How does a binder grip a surface crowded with carboxylates, where hydrophobic side chains lie scattered among the charges? That is the problem posed by this site on a bacterial MafI family immunity protein.

Target sequence: MMHEHKDMTITRELVANMLKDYLSHQVSLKELTHWAETAMMDAEFDENEIELLSDVVSKLGLADVRDFGLTWKDCEDYLIRLGYRAQVAVTPLA

Starting minibinder, 88 residues: MRRARREFLDAVRELWRGAREMAEAIRHSGSYGGRFEADGDSFDAADARRRFREAKARPVSKEEAVAQLVDELDDALDALLARNRRRR

Backbone model:
């Protein structure tokens, strides 16, 4: 088993963390879309925000069919809808 | 309460599943017999088949055809969301 066992309820924070991990290269596009696909099939969604969350997650589940996948702008727009701001920091390594 | 949200989520799932199946069929170039219809104002399989014939009649890459399909799904999902908001 590659991942921890979790009962997963889809929330704004969970989706935002997946996008953060994608933008920081902690997950690949394929892993992100697989996660989204699994969520669409099996997950429970926060009932208070089911429209926003199902819309975002369903579109993430199709991101791999586009030529350039999920762009920075796409992720920024999704994060804004979820209530988050993405910023890039470039710092020198010591 | 829960029934209405389940019906909405089921509609989104059907649209998404249909779009993914059609995208995979386009990539395999022989399995686009389509057949997906979602409830409401969403995906129309007959219309999708017509658009595939139109794309095939001109030089379009498979990647371009998939991108067009995904754009149509985006529009269908937006329409479903707008319809759901009007009902609430």
């Amino acid at each position: 088993m590659m991942h921890e066992h979790k009962d997963m309820t889809i929330t704004r924070e969970l989706v935002a963390n997946m996008l953060k991990d994608y933008l920081s290269h902690q997950v690949s596009l394929k892993e992100l879309t697989h996660w989204a696909e699994t969520a669409m099939m099996d997950a429970e969604f926060d009932e208070n925000e089911i429209e926003l969350l199902s819309d975002v997650v369903s579109k993430l589940g199709l991101a791999d069919v586009r030529d350039f996948g999920l762009t920075w702008k796409d992720c920024e727009d999704y994060l804004i809808r979820l209530g988050y701001r993405a910023q890039v920091a470039v710092t020198p390594l010591a | 309460m829960r029934r209405a949200r389940r019906e909405f989520l089921d509609a989104v799932r059907e649209l998404w599943r249909g779009a993914r199946e059609m995208a995979e069929a386009i990539r395999h170039s022989g399995s686009y017999g389509g057949r997906f219809e979602a409830d409401g104002d969403s995906f129309d399989a007959a219309d999708a088949r017509r658009r595939f014939r139109e794309a095939k009649a001109r030089p379009v890459s498979k990647e371009e055809a998939v991108a067009q399909l995904v754009d149509e799904l985006d529009d269908a999902l937006d329409a479903l969301l707008a319809r759901n908001r009007r009902r609430r």

All structures and binding outcomes here are computed predictions, not measurements. Each step edits binder residues in the reference, the best design so far, which changes only when a variant improves on it.

## Step 1

Q: Alanine 23 in helix 1 rests on target Val65, while loop arginine 88 has no steady partner. What follows from alanine 23 to glutamate with arginine 88 to methionine?

A: Predicted affinity is lower, and no reliable pose emerges. A carboxylate may suit valine poorly, though neither edit is tested alone.

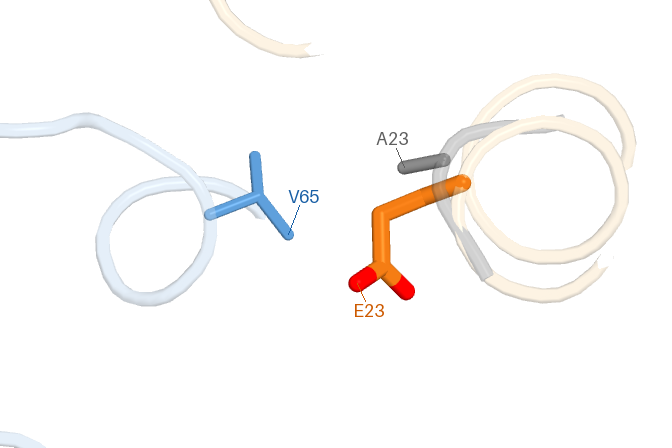
Alanine 23 to glutamate near target Val65, with the old side chain gray, the new orange and the target blue. In every panel, a dashed line is a polar contact in that particular model; only those that persist from model to model count as bonds in the text.

## Step 2

Q: Aspartate 78 in helix 4 makes no lasting target contact. What does aspartate 78 to tryptophan do?

A: Predicted affinity is essentially unchanged. The indole finds no partner either.

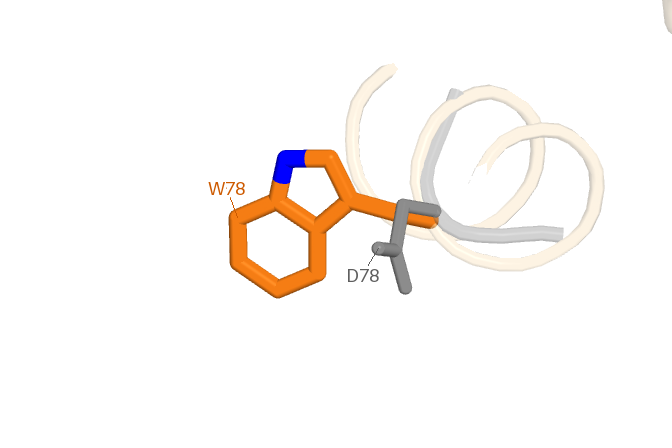
Aspartate 78 to tryptophan, with the old binder overlaid on the new pose and no target residue nearby.

## Step 3

Q: In helix 1, tryptophan 16 lies against target Glu37, Met40 and Ser58, hydrogen-bonding to that serine's backbone. Alanine 19 grazes target Leu62. How does tryptophan 16 to lysine with alanine 19 to phenylalanine fare?

A: The modelled interaction gets weaker, and the binder's placement is uncertain. Lysine may lack the necessary breadth, or phenylalanine may crowd the site.

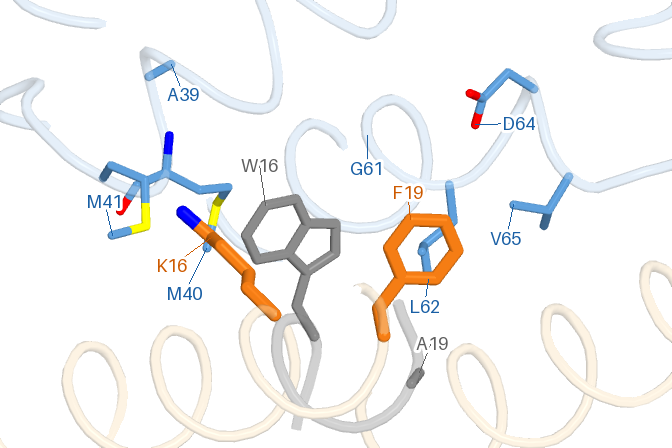
Tryptophan 16 to lysine and alanine 19 to phenylalanine, overlaid on the earlier pose near target Met40 and Leu62.

## Step 4

Q: Phenylalanine 8 in helix 1 touches target Glu51, and valine 66 in helix 4 meets target Val65. What about phenylalanine 8 to tyrosine with valine 66 to isoleucine?

A: Predicted affinity is much higher, and both edits enter the reference. Tyrosine covers target Ile50 as well as Glu51, isoleucine keeps the valine contact, and binder Val12 gains target Ser54. Fuller packing probably helps, but the credit cannot be divided.

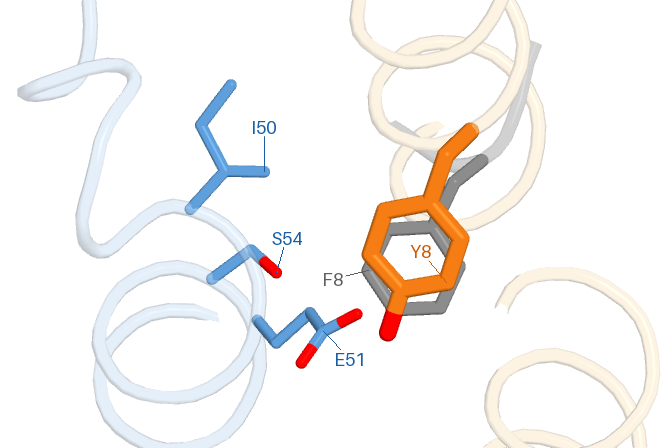
Phenylalanine 8 to tyrosine beside target Ile50, Glu51 and Ser54.

## Step 5

Q: In helix 4, glutamate 63 sits against the like-charged target Asp67, and leucine 73 brushes target Leu62. What comes of glutamate 63 to aspartate with leucine 73 to arginine?

A: The pair is computed to be strongly unfavorable, leaving no dependable pose. Charge beside the target's leucine is one possible cause.

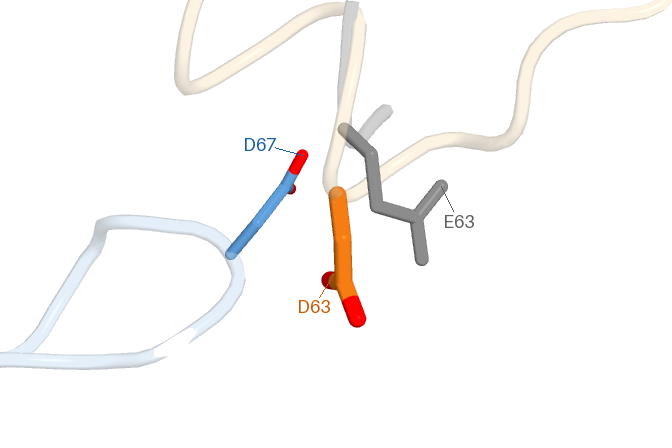
Glutamate 63 to aspartate near target Asp67.

## Step 6

Q: Arginine 27 in helix 1 leans on target Val65. How does arginine 27 to methionine compare?

A: The modelled interaction is about as strong as before. Methionine loses the contact, suggesting that it contributes little.

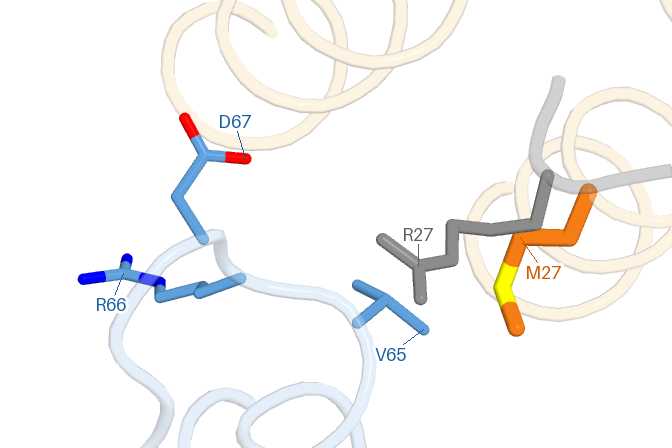
Arginine 27 to methionine near target Val65, Arg66 and Asp67.

## Step 7

Q: Arginine 5 in helix 1 forms a salt bridge with target Glu47 and touches Ile50, while glutamate 63 adjoins target Asp67. What happens with arginine 5 to alanine and glutamate 63 to aspartate?

A: The modelled interaction gets stronger, and both edits carry forward. Alanine only skims arginine's partners, and aspartate still faces a like charge, so the contacts do not explain the gain.

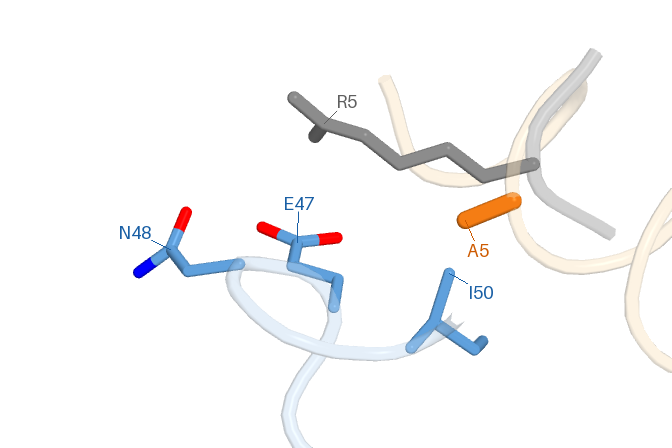
Arginine 5 to alanine near target Glu47 and Ile50.

## Step 8

Q: Tryptophan 16 now also touches target Met41, and alanine 19 still grazes target Leu62. What about tryptophan 16 to serine with alanine 19 to isoleucine?

A: Predicted affinity is far lower, with no settled pose. Serine probably leaves a gap that isoleucine cannot fill from a turn away.

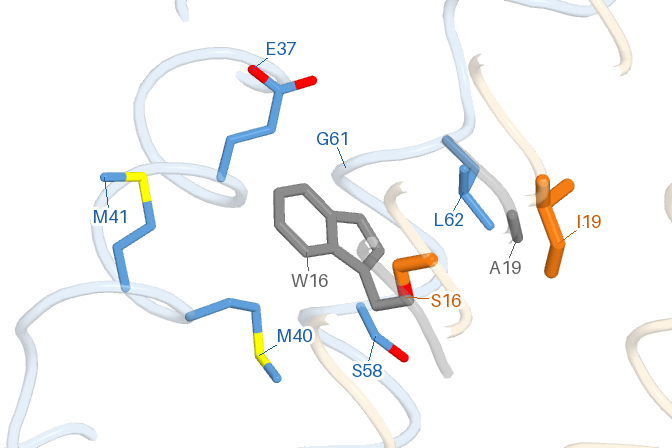
Tryptophan 16 to serine and alanine 19 to isoleucine near target Met40, Ser58 and Leu62.

## Step 9

Q: At the binder's ends, methionine 1 contacts target Glu47 and arginine 88 just reaches target Glu51. What do methionine 1 to isoleucine and arginine 88 to tyrosine bring?

A: The modelled interaction gets much weaker. Neither replacement holds a contact, and removing a positive charge near this acidic surface may add to the cost.

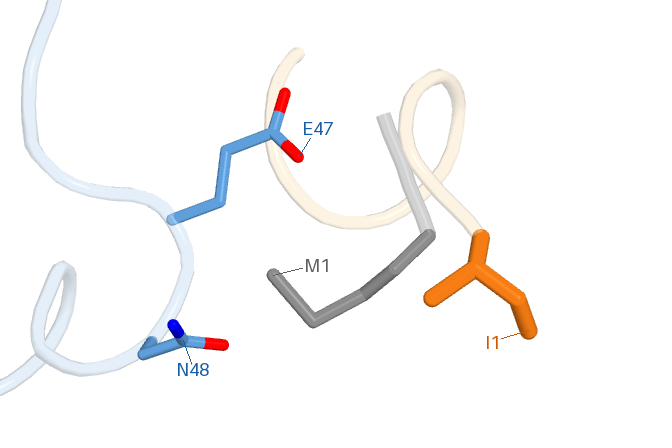
Methionine 1 to isoleucine near target Glu47 and Asn48.

## Step 10

Q: Loop arginine 2 touches target Glu47, and aspartate 74 in helix 4 forms a salt bridge with target Lys59. How does arginine 2 to histidine with aspartate 74 to glutamate fare?

A: It is computed to be very unfavorable. Both residues still touch their partners, but the bridge disappears, perhaps because the longer glutamate misplaces its carboxylate.

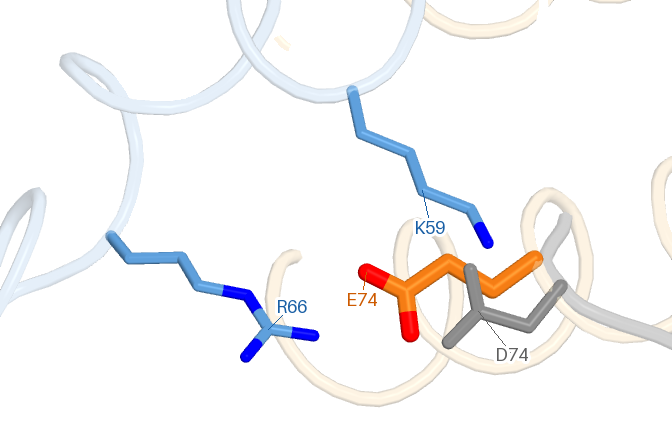
Aspartate 74 to glutamate near target Lys59 and Arg66.

## Step 11

Q: Aspartate 63 adjoins target Asp67, and aspartate 74 pairs with target Lys59. What follows from aspartate 63 to phenylalanine with aspartate 74 to serine?

A: Predicted affinity is much lower. Neither new residue engages the target, the pose shifts, and binder Arg20 leaves target Gly61 and Leu62. The lost bridge may have helped align the binder.

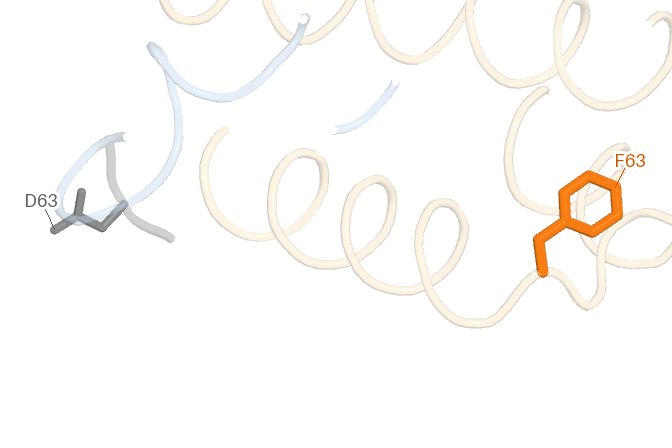
Aspartate 63 to phenylalanine, with the old binder overlaid on the new pose and no target residue in range.

## Step 12

Q: Arginine 20 in helix 1 bridges to target Glu37 and Asp64, hydrogen-bonds to the Gly61 backbone and lies on Leu62. Arginine 2 touches target Glu47. What about arginine 2 to tryptophan with arginine 20 to asparagine?

A: The modelled interaction gets far weaker, and no convincing pose remains. Short, neutral asparagine is unlikely to span both acids, though tryptophan may share the blame.

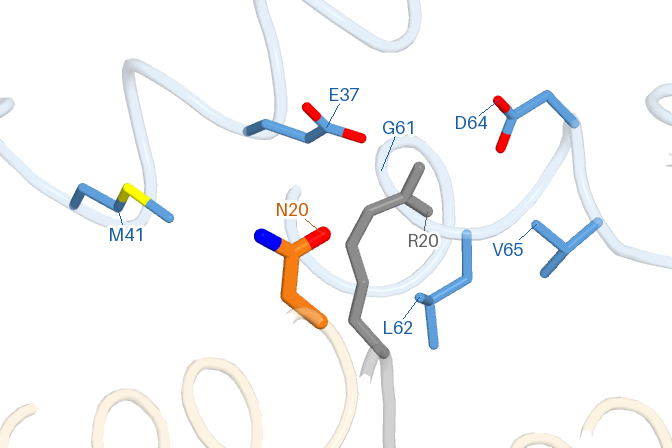
Arginine 20 to asparagine near target Glu37, Gly61 and Asp64.

## Step 13

Q: Leucine 9 in helix 1 nestles against target Phe45 and Ile50. What does leucine 9 to tryptophan do?

A: Predicted affinity drops sharply. The indole keeps both partners and adds target Met40 and Ser54, so lost contacts are not the explanation. Its bulk may strain the fit.

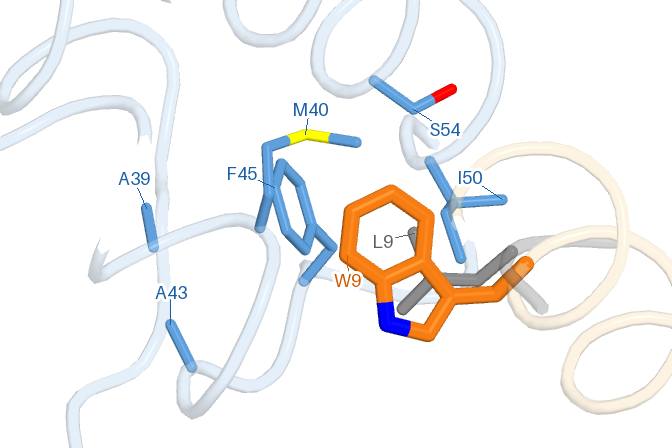
Leucine 9 to tryptophan among target Met40, Phe45, Ile50 and Ser54.

## Step 14

Q: In helix 4, leucine 73 brushes target Leu62, and leucine 77 skims target Asp55, Ser58 and Lys59. How does leucine 73 to arginine with leucine 77 to glutamine compare?

A: The pair is computed to be unfavorable. Arginine settles on target Leu62, and glutamine hydrogen-bonds to target Asp55 and Ser58. However, binder Trp16 loses its backbone bond and binder Asp74 its bridge, which probably outweighs those gains.

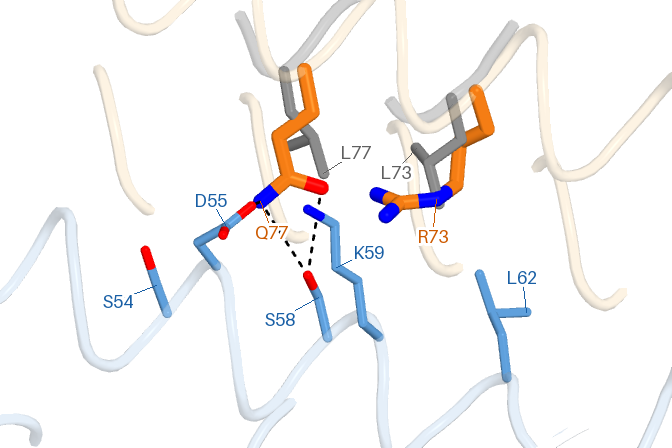
Leucine 73 to arginine and leucine 77 to glutamine near target Asp55, Ser58 and Leu62.

## Step 15

Q: Arginine 13 in helix 1 hydrogen-bonds to the target backbone at Ala39, Met40 and Ala43. What comes of arginine 13 to asparagine?

A: The modelled interaction gets much weaker. Asparagine retains only target Met40, probably lacking the reach and hydrogen-bond donors to engage several carbonyls. Neighboring packing also rearranges.

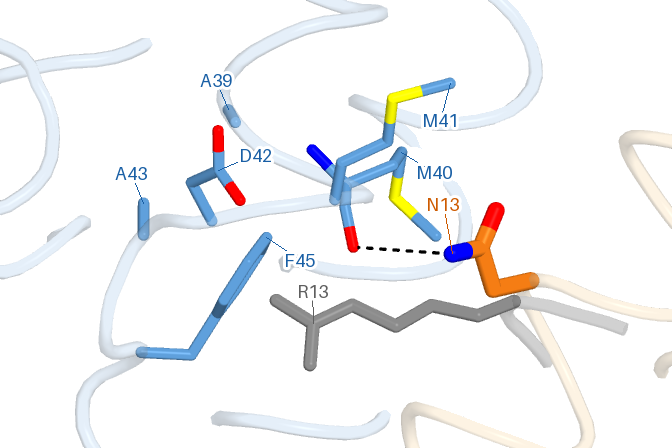
Arginine 13 to asparagine near target Ala39, Met40 and Ala43.

## Step 16

Q: Tyrosine 8 covers target Ile50 and Glu51, while tryptophan 16 spans target Glu37, Met40, Met41 and Ser58. What about tyrosine 8 to phenylalanine with tryptophan 16 to threonine?

A: Predicted affinity is far lower. Phenylalanine loses target Ile50, and threonine touches only target Ser58 and Leu62, without the hydrogen bond. Either loss could matter.

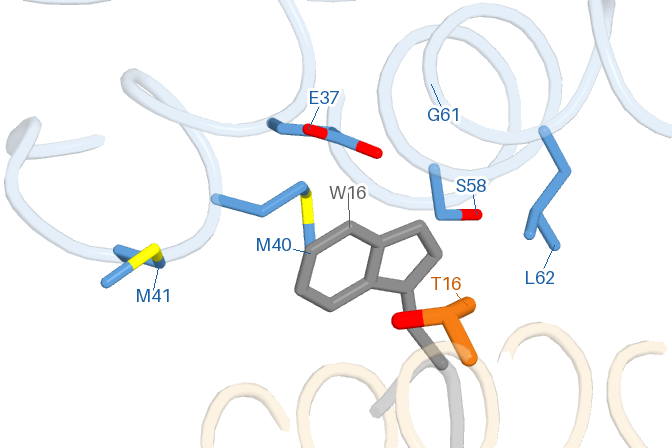
Tryptophan 16 to threonine near target Met40, Ser58 and Leu62.

## Step 17

Q: In helix 4, aspartate 74 and arginine 85 form salt bridges with target Lys59 and Glu51, respectively. What happens with aspartate 74 to asparagine and arginine 85 to tyrosine?

A: The change is computed to be highly unfavorable. Asparagine hydrogen-bonds to the lysine, and tyrosine hardly reaches the glutamate. Neutral groups seem poor substitutes for at least one of these charges.

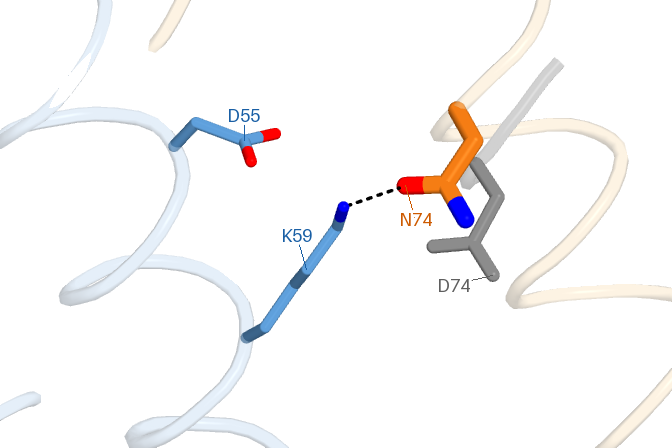
Aspartate 74 to asparagine near target Asp55 and Lys59.

## Step 18

Q: Alanine 67 in helix 4 has no steady target partner. What does alanine 67 to aspartate do?

A: Predicted affinity is higher, and the edit joins the reference. The aspartate lightly touches target Arg66, while binder Asp63 stops pressing against target Asp67. A better local charge balance may be responsible.

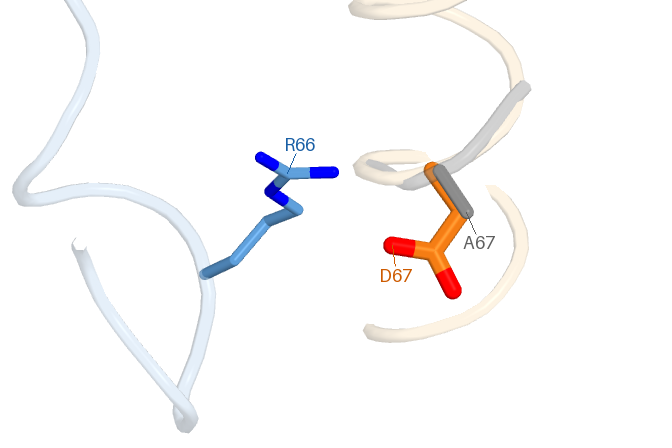
Alanine 67 to aspartate near target Arg66.

## Step 19

Q: Tryptophan 16 keeps its packing and now hydrogen-bonds to the target backbone at Ser58 and Gly61. How does tryptophan 16 to threonine fare alone?

A: The modelled interaction gets far weaker. Threonine meets only target Ser58 and Leu62, and binder Tyr8, Val12 and Arg13 also lose contacts. The indole apparently helps seat much of helix 1.

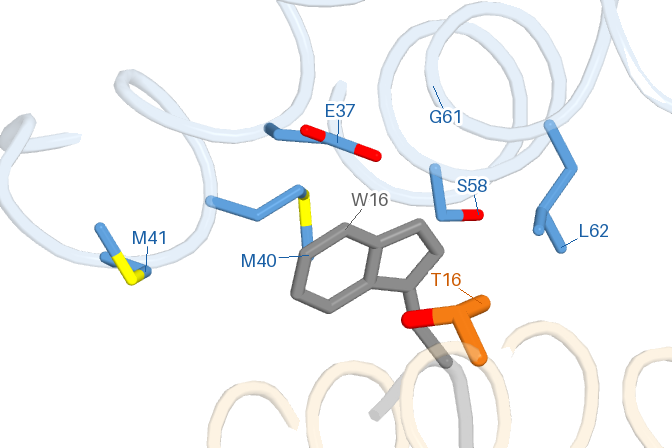
Tryptophan 16 to threonine among target Met40, Ser58, Gly61 and Leu62.

## What this target wants

The best design is the reference from step 18, with predicted affinity far above the start. It carries arginine 5 to alanine, phenylalanine 8 to tyrosine, glutamate 63 to aspartate, valine 66 to isoleucine and alanine 67 to aspartate.

Final sequence: MRRAAREYLDAVRELWRGAREMAEAIRHSGSYGGRFEADGDSFDAADARRRFREAKARPVSKDEAIDQLVDELDDALDALLARNRRRR

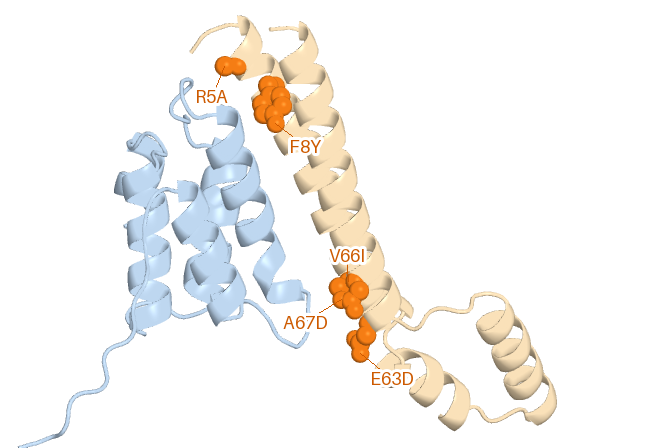
The final complex, with the target pale blue, the binder pale orange and changed side chains as orange spheres.

On binder helix 1, the predictions favor side chains that both pack and hydrogen-bond to the target backbone: a broad indole at 16 and a long arginine at 13. Position 9 favors a medium-sized leucine against target Phe45 and Ile50. Evidence from paired edits also supports Arg20 between the target's acids and Tyr8 over target Ile50.

On helix 4, they favor aspartate at 67 near target Arg66. Less directly, they support isoleucine at 66 against target Val65, a short acid at 74 facing target Lys59, and arginine at 85 facing target Glu51.

The predictions argue against shrinking binder Trp16 or Arg13, putting tryptophan at 9, or making Leu73 and Leu77 polar together. Added contacts are no reason to disturb the ones that already hold the modelled interface.